# Editing a minibinder against a histidine phosphatase family protein

The target is a histidine phosphatase family protein from Actinomycetes.

Target sequence: MVRVKQPVYLLRHGESEWKARGVTQGQTPHPRLTKLGRAQMADAAESLARRLSSTAVVGVTSSDLTRAVEGGEVVAARLRASHAVDERLRERHFGLFQGTSHRSTVSWTGRASAVALAHGGVEPRAEVMRRTLAALADLDPAMTHVVVAHGELFRSLPGGSTVGEVANGQVLFWDGRSVQRL

Starting binder: RRRRRFSSSSSSDSEREEEELLFVEALRKFLKRKRRKGDESNEEDLDEVVDKFDRFLDTGDEDALEEMLEYLKR

A model of the two together, with the target as the first chain:
Amino acid sequence: MVRVKQPVYLLRHGESEWKARGVTQGQTPHPRLTKLGRAQMADAAESLARRLSSTAVVGVTSSDLTRAVEGGEVVAARLRASHAVDERLRERHFGLFQGTSHRSTVSWTGRASAVALAHGGVEPRAEVMRRTLAALADLDPAMTHVVVAHGELFRSLPGGSTVGEVANGQVLFWDGRSVQRL
Amino acid sequence: RRRRRFSSSSSSDSEREEEELLFVEALRKFLKRKRRKGDESNEEDLDEVVDKFDRFLDTGDEDALEEMLEYLKR
């Protein structure tokens, strides 16, 4: 069992170009944040700045997908934090559904057998959880961490499945066992 | 492309899985053709296709499956 050494702040990146059109992104790298998405990141960064101790040494880690990198940059600048990138924090891969409508993806992935999902290239949630926990376990326990990443990734953490919908720009808190909205 | 039918309860799970795999392969071929035509992301709308397949999975409506597969051949 992988143990996280300290609690972590989680932040879903802001609205992206493909999110604005209702298109499934998964691990598609190039969609960028919209103007609204950038504003959402700025708002989340302000909220975090008010919560965090002025003496905290803060590290921001994002996935390497453009929308998360852009969000991480906004947050790191506001928090005067370092910004690291970790590909293990990518969104769930949705296989052949990447680039198709979000509605179609949700409908199919919610109903199809595990064999059909794998055949279509959809990443199992267990794999998302395993790689996310590995990334979180590598975080420096002497720092306060903000992870800028993705909704299905956060819902795949222990305690994450009960959080419901994770809105763009949503700040969450994970204590190793449960996920709480902030 | 003709799928097989099984009559036992365990065979109905295998039959559903076989039909799901048929759908995935048809969808893969369709998306490859769409990508060749120059737009792979924002103009594809498969909601009707997925709805027809969901209806087939829920009710066994073979006409819905056939209509969906014919659409995906275009």
């Amino acid at each position: 069992m992988v143990r996280v050494k300290q609690p972590v702040y989680l932040l879903r990146h802001g609205e992206s170009e493909w999110k604005a059109r209702g298109v499934t992104q998964g691990q598609t790298p190039h969609p960028r944040l919209t103007k609204l998405g950038r504003a959402q990141m700025a708002d989340a960064a302000e909220s975090l700045a008010r919560r965090l101790s002025s003496t905290a040494v803060v590290g921001v880690t994002s996935s390497d997908l453009t929308r998360a990198v852009e969000g991480g940059e906004v947050v790191a600048a506001r928090l005067r934090a370092s910004h690291a990138v970790d590909e293990r924090l990518r969104e769930r891969h949705f296989g052949l559904f990447q680039g198709t409508s979000h509605r179609s993806t949700v409908s199919w992935t919610g109903r199809a057998s595990a064999v059909a999902l794998a055949h279509g290239g959809v990443e199992p949630r267990a794999e998302v959880m395993r790689r996310t926990l590995a990334a979180l376990a590598d975080l420096d326990p002497a720092m306060t961490h903000v992870v800028v990443a993705h909704g299905e990734l956060f819902r795949s953490l222990p305690g994450g499945s009960t959080v419901g919908e994770v809105a763009n720009g949503q700040v969450l808190f994970w204590d190793g066992r449960s996920v709480q909205r902030l | 492309r003709r799928r097989r039918r099984f009559s036992s309860s365990s065979s109905s799970d295998s039959e559903r899985e076989e039909e799901e795999l048929l759908f995935v392969e048809a969808l893969r071929k369709f998306l490859k053709r769409k990508r060749r035509k120059g737009d792979e992301s924002n103009e594809e709308d498969l909601d009707e296709v997925v709805d027809k397949f969901d209806r087939f999975l829920d009710t066994g409506d073979e006409d819905a499956l056939e209509e969906m597969l014919e659409y995906l051949k275009r």

All structures and binding changes here are computed predictions, not measurements.

## 1. D51Y

With D51Y in helix 2, the binder is predicted to match the starting design, which remains the current lead. The aspartate forms a salt bridge with target R103, whereas the tyrosine finds no stable partner. That charge pair seems dispensable, perhaps because binder D47 also engages the same arginine.

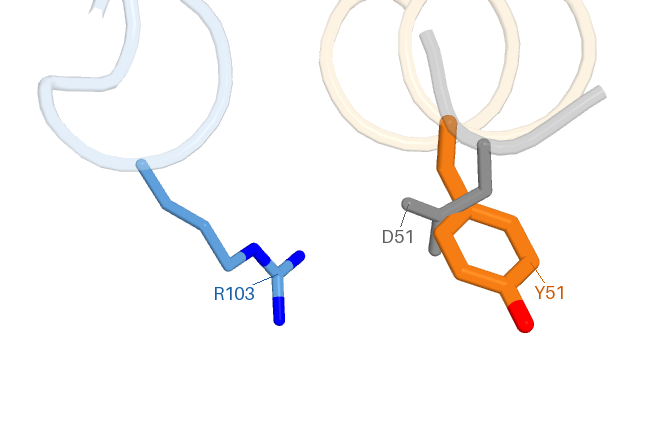
D51Y beside target R103, with the old side chain in gray, the new one in orange and the target residue in blue. The close-ups each come from a single predicted structure, whose polar contacts are dashed; the description keeps to bonds found in a majority of the models.

## 2. L57F

The L57F variant is expected to keep the affinity of the current lead and is not retained. On helix 2, the leucine only grazes target W108. The larger phenylalanine rests against target R111, and binder V50 picks up target R103, but the added contact brings no evident benefit.

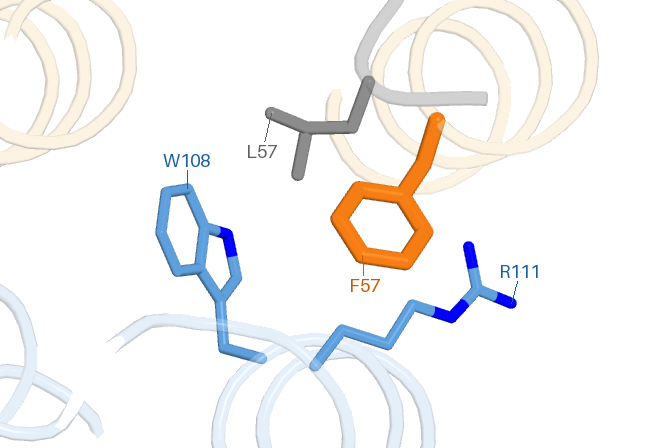
L57F with target W108 and R111.

## 3. L27F and L31I

The form carrying L27F and L31I, both in helix 1, grips the modelled target about as tightly as the current lead, which stays. Phenylalanine keeps the leucine's hydrophobic contacts with target L96 and F97. At binder position 31, leucine lies against target L96 and T100, while isoleucine merely brushes T100. Both edits could be neutral, or a gain could be cancelling a loss.

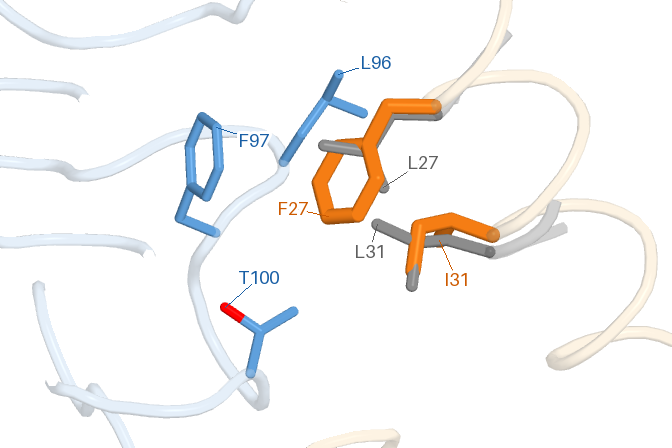
L27F and L31I with target L96, F97 and T100.

## 4. V24W, N42I and F53K

My read on the prediction for V24W, N42I and F53K: probably no real difference, so none is kept. In helix 1, V24 touches target W108 and H119; tryptophan gives up H119 and spreads across F97, W108, A112, A116, L117 and G120. In helix 2, lysine preserves the phenylalanine's contact with target W108 and hydrogen-bonds to target S107, which loses its bond to binder D54. The binder's loop position 42 has no stable contact either way. A broader footprint does not necessarily make a better design.

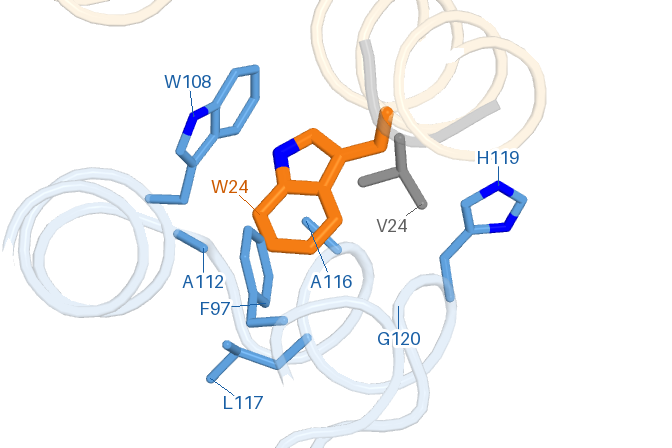
V24W among target F97, W108, A112, A116, L117, H119 and G120.

## 5. F23Y, E25N and D54L

Making F23Y, E25N and D54L together yields a predicted tie, and the current lead stands. In helix 1, tyrosine keeps an aromatic ring against target W108, but asparagine loses the glutamate's hydrogen bond and packing with target H119. In helix 2, leucine replaces a hydrogen bond to target S107 and a salt bridge to R111 with nonpolar contact on both. The polar interactions appear replaceable, at least in this combination.

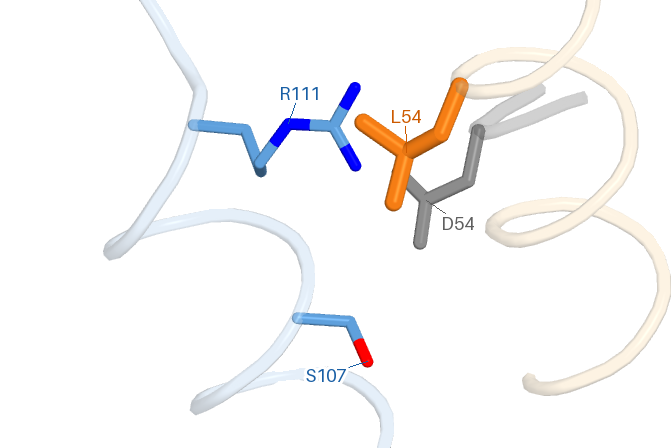
D54L with target S107 and R111.

## 6. S41V

The S41V variant is computed to bind about as well as the current lead and is set aside. This loop serine just reaches target R21, and valine makes no lasting contact, so little changes at the interface.

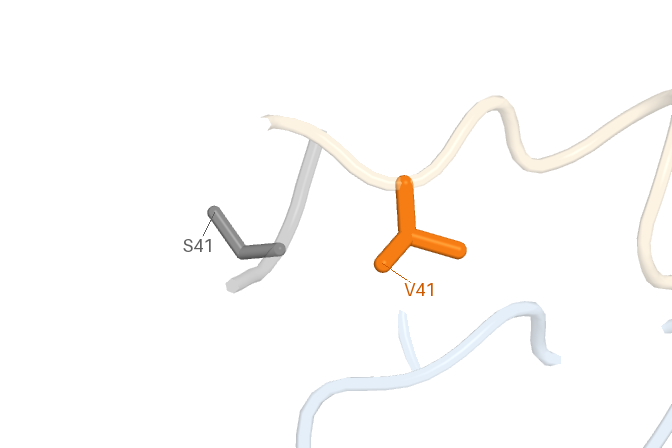
S41V, with the old binder overlaid on the new pose and no target residue near enough to draw.

## 7. V50F and D54Q

With V50F and D54Q in helix 2, the binder is predicted to grip more tightly, and this design becomes the current lead. Valine reaches only target S104, while phenylalanine also meets F97 and W108. Glutamine gives up the aspartate's hydrogen bond to target S107 and salt bridge to R111, keeping only a glancing touch on the arginine.

Elsewhere, binder S41, N42 and D45 gain polar interactions with target R21, G99 and R103, respectively, while binder L21, L46 and D51 lose contacts with target A116, T100 and R103. Seating a ring against the target's aromatics is the likeliest source of the gain, though neither edit is tested alone.

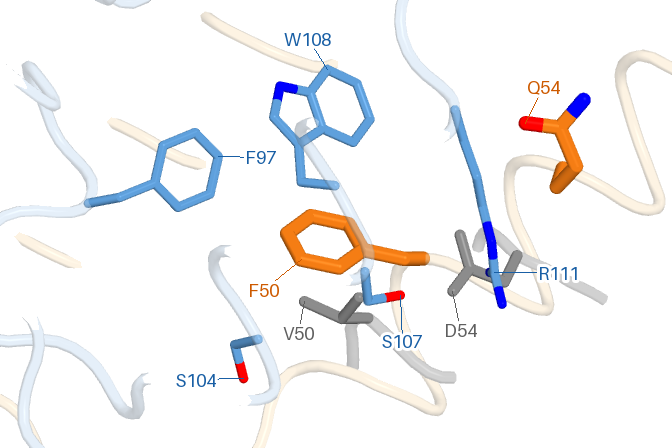
V50F and D54Q with target F97, S104, S107, W108 and R111.

## 8. E43L

For E43L, the computed verdict is a probable gain in affinity, and the edit joins the current lead. In helix 2, the glutamate forms a salt bridge with target R21; leucine instead settles against target V23, T100 and S101. Binder E40 takes over the salt bridge, although binder S41 and N42 lose their contacts. I infer that this patch rewards nonpolar cover, which the valine and the threonine's methyl group would suit.

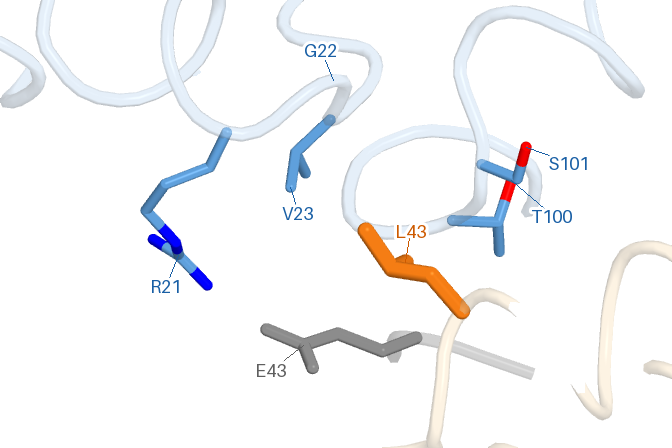
E43L with target R21, G22, V23, T100 and S101.

## 9. S41I

Once S41I is made, the current lead is predicted to be outperformed, so the isoleucine is carried forward. Neither residue at this loop position holds a stable target contact, and the salt bridge between binder E40 and target R21 disappears. The contacts do not explain the improvement.

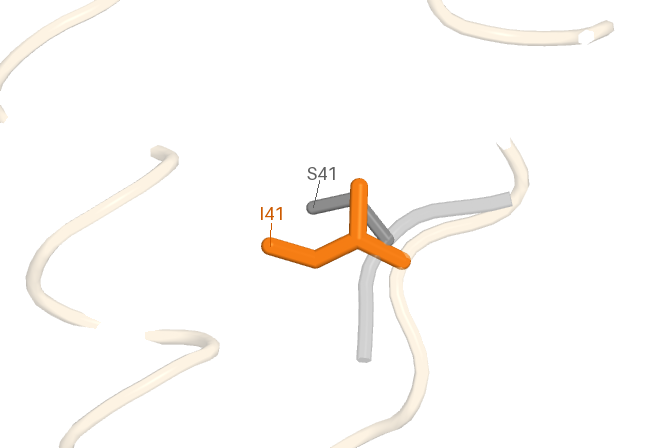
S41I, with no target residue near enough to draw.

## 10. L31Q

The L31Q variant is expected to lose affinity, so the leucine stays. From helix 1 it covers target L96 and T100, whereas glutamine offers only a hydrogen bond to the L96 backbone. Binder R35 also loses its bond to the backbone of target Q98, and binder L43 comes away from target S101. The new polar contact apparently cannot repay these losses.

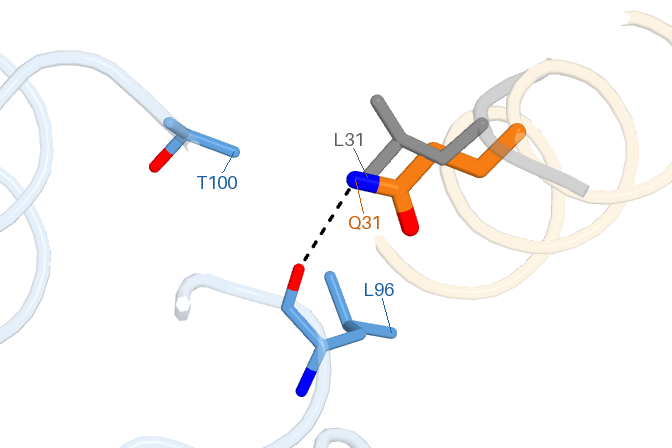
L31Q with target L96 and T100.

## 11. L43K

The L43K form holds the target less tightly in the model and is dropped. In the current lead, this helix 2 leucine contacts target T100 and S101; lysine retains only S101. Both glutamate and lysine fare worse than leucine here, which suggests a preference for hydrophobic bulk over either charge.

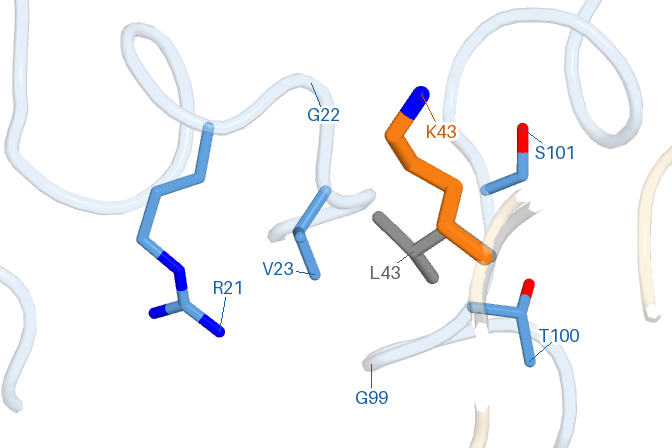
L43K with target R21, G22, V23, G99, T100 and S101.

## 12. Q54G

I read Q54G as probably no real change in predicted affinity, and the current lead keeps its glutamine. That helix 2 side chain now lies along target R111. Glycine scarcely reaches the arginine, and binder R16 brings a like charge close to it. Since neither change carries a clear cost, the glutamine side chain seems to contribute little.

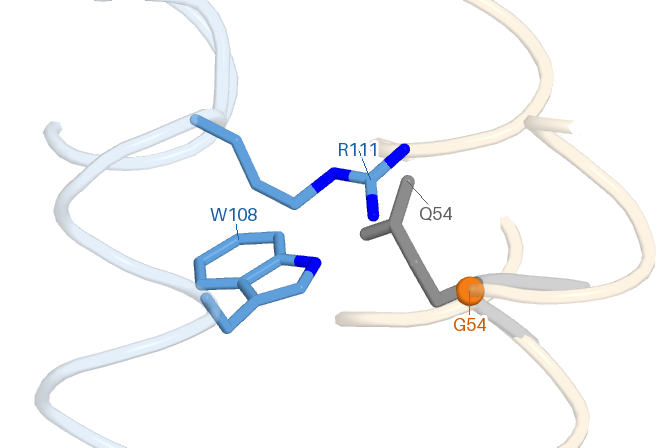
Q54G with target W108 and R111.

## 13. E25D, L27N and D51T

If E25D, L27N and D51T go in, the current lead is predicted to remain the better binder, so they are left out. In helix 1, aspartate keeps the hydrogen bond to target H119 but loses the packing, and asparagine trades leucine's contacts with target L96 and F97 for a faint touch on L96. In helix 2, threonine removes the salt bridge to target R103, which the current lead has regained, and binder D47 loses packing there too.

I suspect L27N most, since it puts a polar amide on a hydrophobic patch and earlier designs tolerate edits at the other positions. It is not isolated, however.

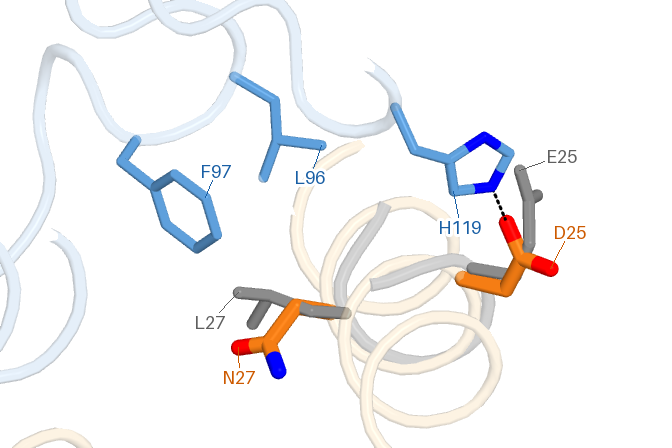
E25D and L27N with target L96, F97 and H119.

## 14. L21I

The L21I variant is expected to equal the current lead in affinity and is not adopted. This helix 1 residue stays against target H119 while exchanging V115 for neighbouring A116. One small hydrophobic contact appears to substitute for another.

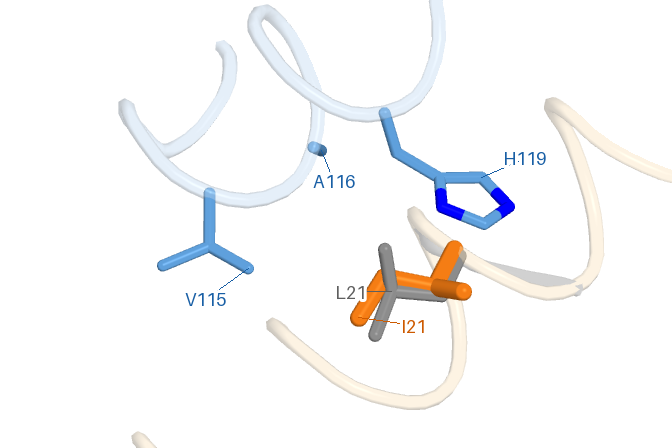
L21I with target V115, A116 and H119.

## 15. V24R and L27V

The form with V24R and L27V is modelled to grip far less tightly, and the current lead is unchanged. Both edits lie in helix 1, and the binder adopts a different pose. Where V24 touches target H119, arginine stretches over L96, H119, G120 and G121 and hydrogen-bonds to the backbone of A118 and H119. The shorter valine at binder position 27 keeps target L96 but loses F97. Partly burying a charge, uncovering the aromatic ring, or both could account for the drop.

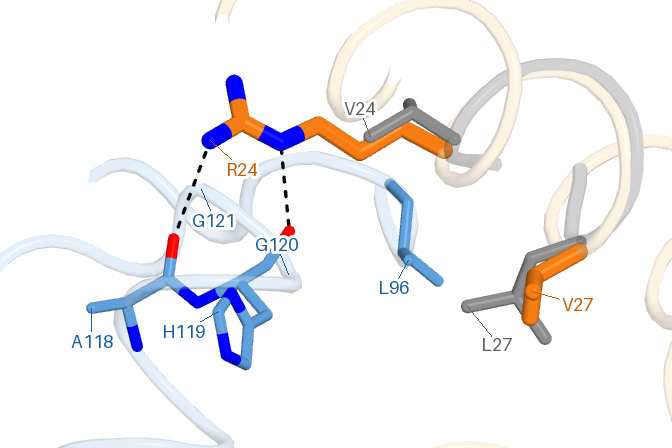
V24R and L27V with target L96, A118, H119, G120 and G121, the old binder overlaid on the new pose.

## 16. F23K and R35H

My read on F23K with R35H: a large loss in predicted affinity, so neither is kept. In the current lead's helix 1, F23 sits against target W108 and R35 hydrogen-bonds to the backbone of target Q98. The edited binder cannot be placed reliably, so its contacts are unknown. Losing the ring is a plausible cause, given that tyrosine is tolerated in design 5, but R35H may share the blame.

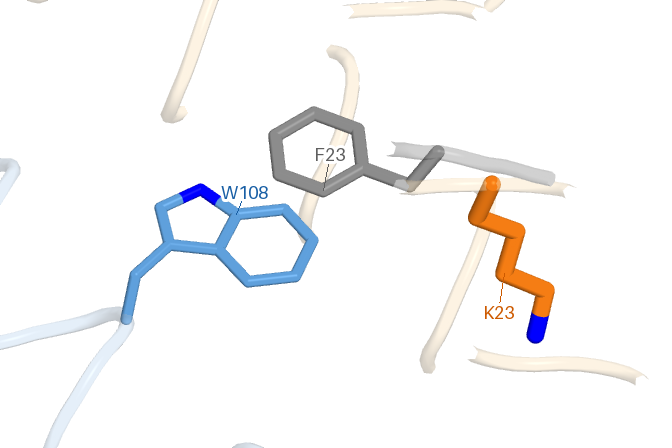
F23K with target W108.

## 17. E25S and L43P

Against a design with E25S and L43P, the current lead is computed to be the better binder and stays. In helix 1, serine preserves the hydrogen bond to target H119 but not the glutamate's packing. In helix 2, proline keeps target S101 and loses T100, as lysine does in design 11. That again points to the T100 contact, though proline's backbone constraints or E25S could contribute.

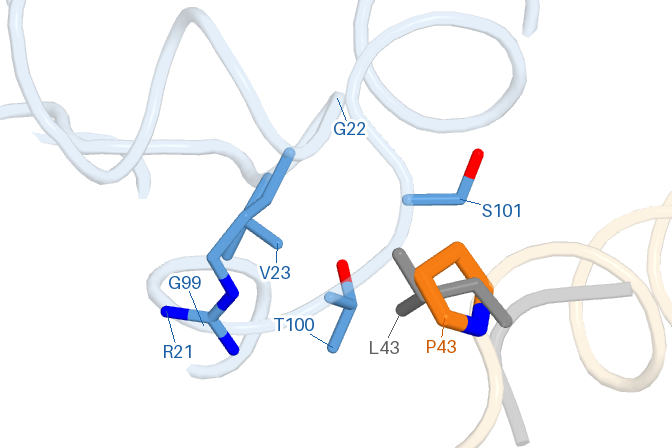
L43P with target R21, G22, V23, G99, T100 and S101.

## 18. S11L, L27F and L46I

The variant with S11L, L27F and L46I is predicted to gain affinity and becomes the current lead. In helix 1, phenylalanine holds target L96 and F97 and extends to T100. In helix 2, the change to isoleucine shifts contact from target T100 to S101. The binder's loop position 11 has no stable partner before or after, and binder E20 loses contact with target W108.

L27F also appears in design 3, where it accompanies L31I, does not pick up target T100 and gives a tie. Its value may depend on its neighbours, or the other edits may supply the gain.

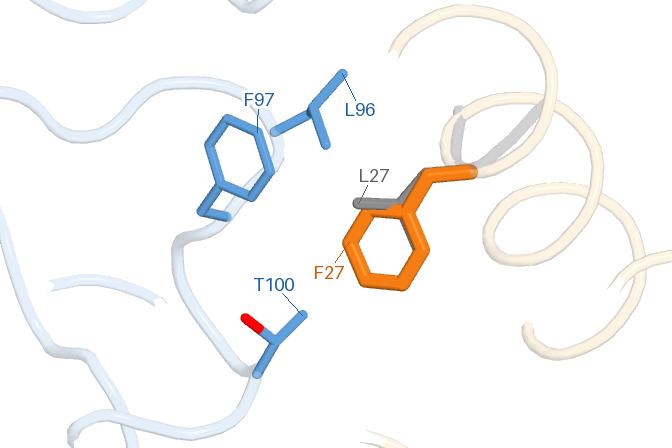
L27F with target L96, F97 and T100.

## The final design and what the target favors

Design 18 is the best overall and is predicted to bind far better than the start. It carries S11L, L27F, S41I, E43L, L46I, V50F and D54Q.

Final sequence: RRRRRFSSSSLSDSEREEEELLFVEAFRKFLKRKRRKGDEINLEDIDEVFDKFQRFLDTGDEDALEEMLEYLKR

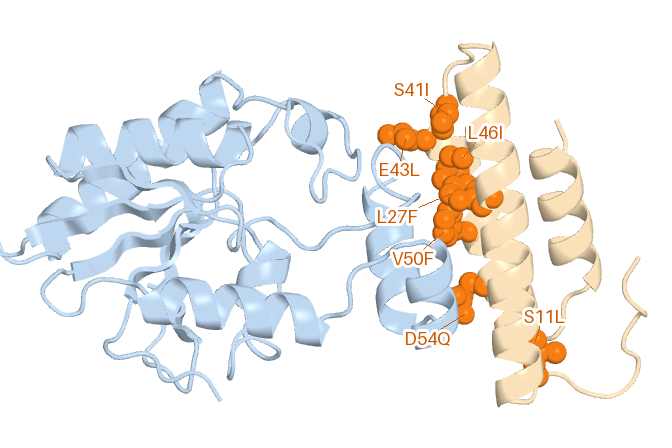
The final complex, with the target in pale blue, the binder in pale orange and side chains that differ from the start as orange spheres.

The predictions favor hydrophobic cover over target L96, F97, T100 and W108. Single edits support leucine at binder positions 31 and 43. Combined edits suggest phenylalanine at 50, an aromatic ring at 23, leucine or phenylalanine at 27, and a nonpolar residue at 24. Isoleucine at 41 is also favored, for no visible reason.

Polar contacts surround this core: binder E20 meets target S113, binder R28 and R35 reach the target backbone at H119 and Q98, binder D47 engages target S101, R103 and S104, and binder D58 pairs with target R111. None of these binder residues is edited alone, so their importance remains open. Binder positions 21, 51, 54 and 57 tolerate the single edits tried.

The predictions disfavor glutamine at binder position 31 and either charge at 43. On the less direct evidence of combined edits, they also argue against proline at 43, a small or polar residue at 27, and a positive charge at 23 or 24.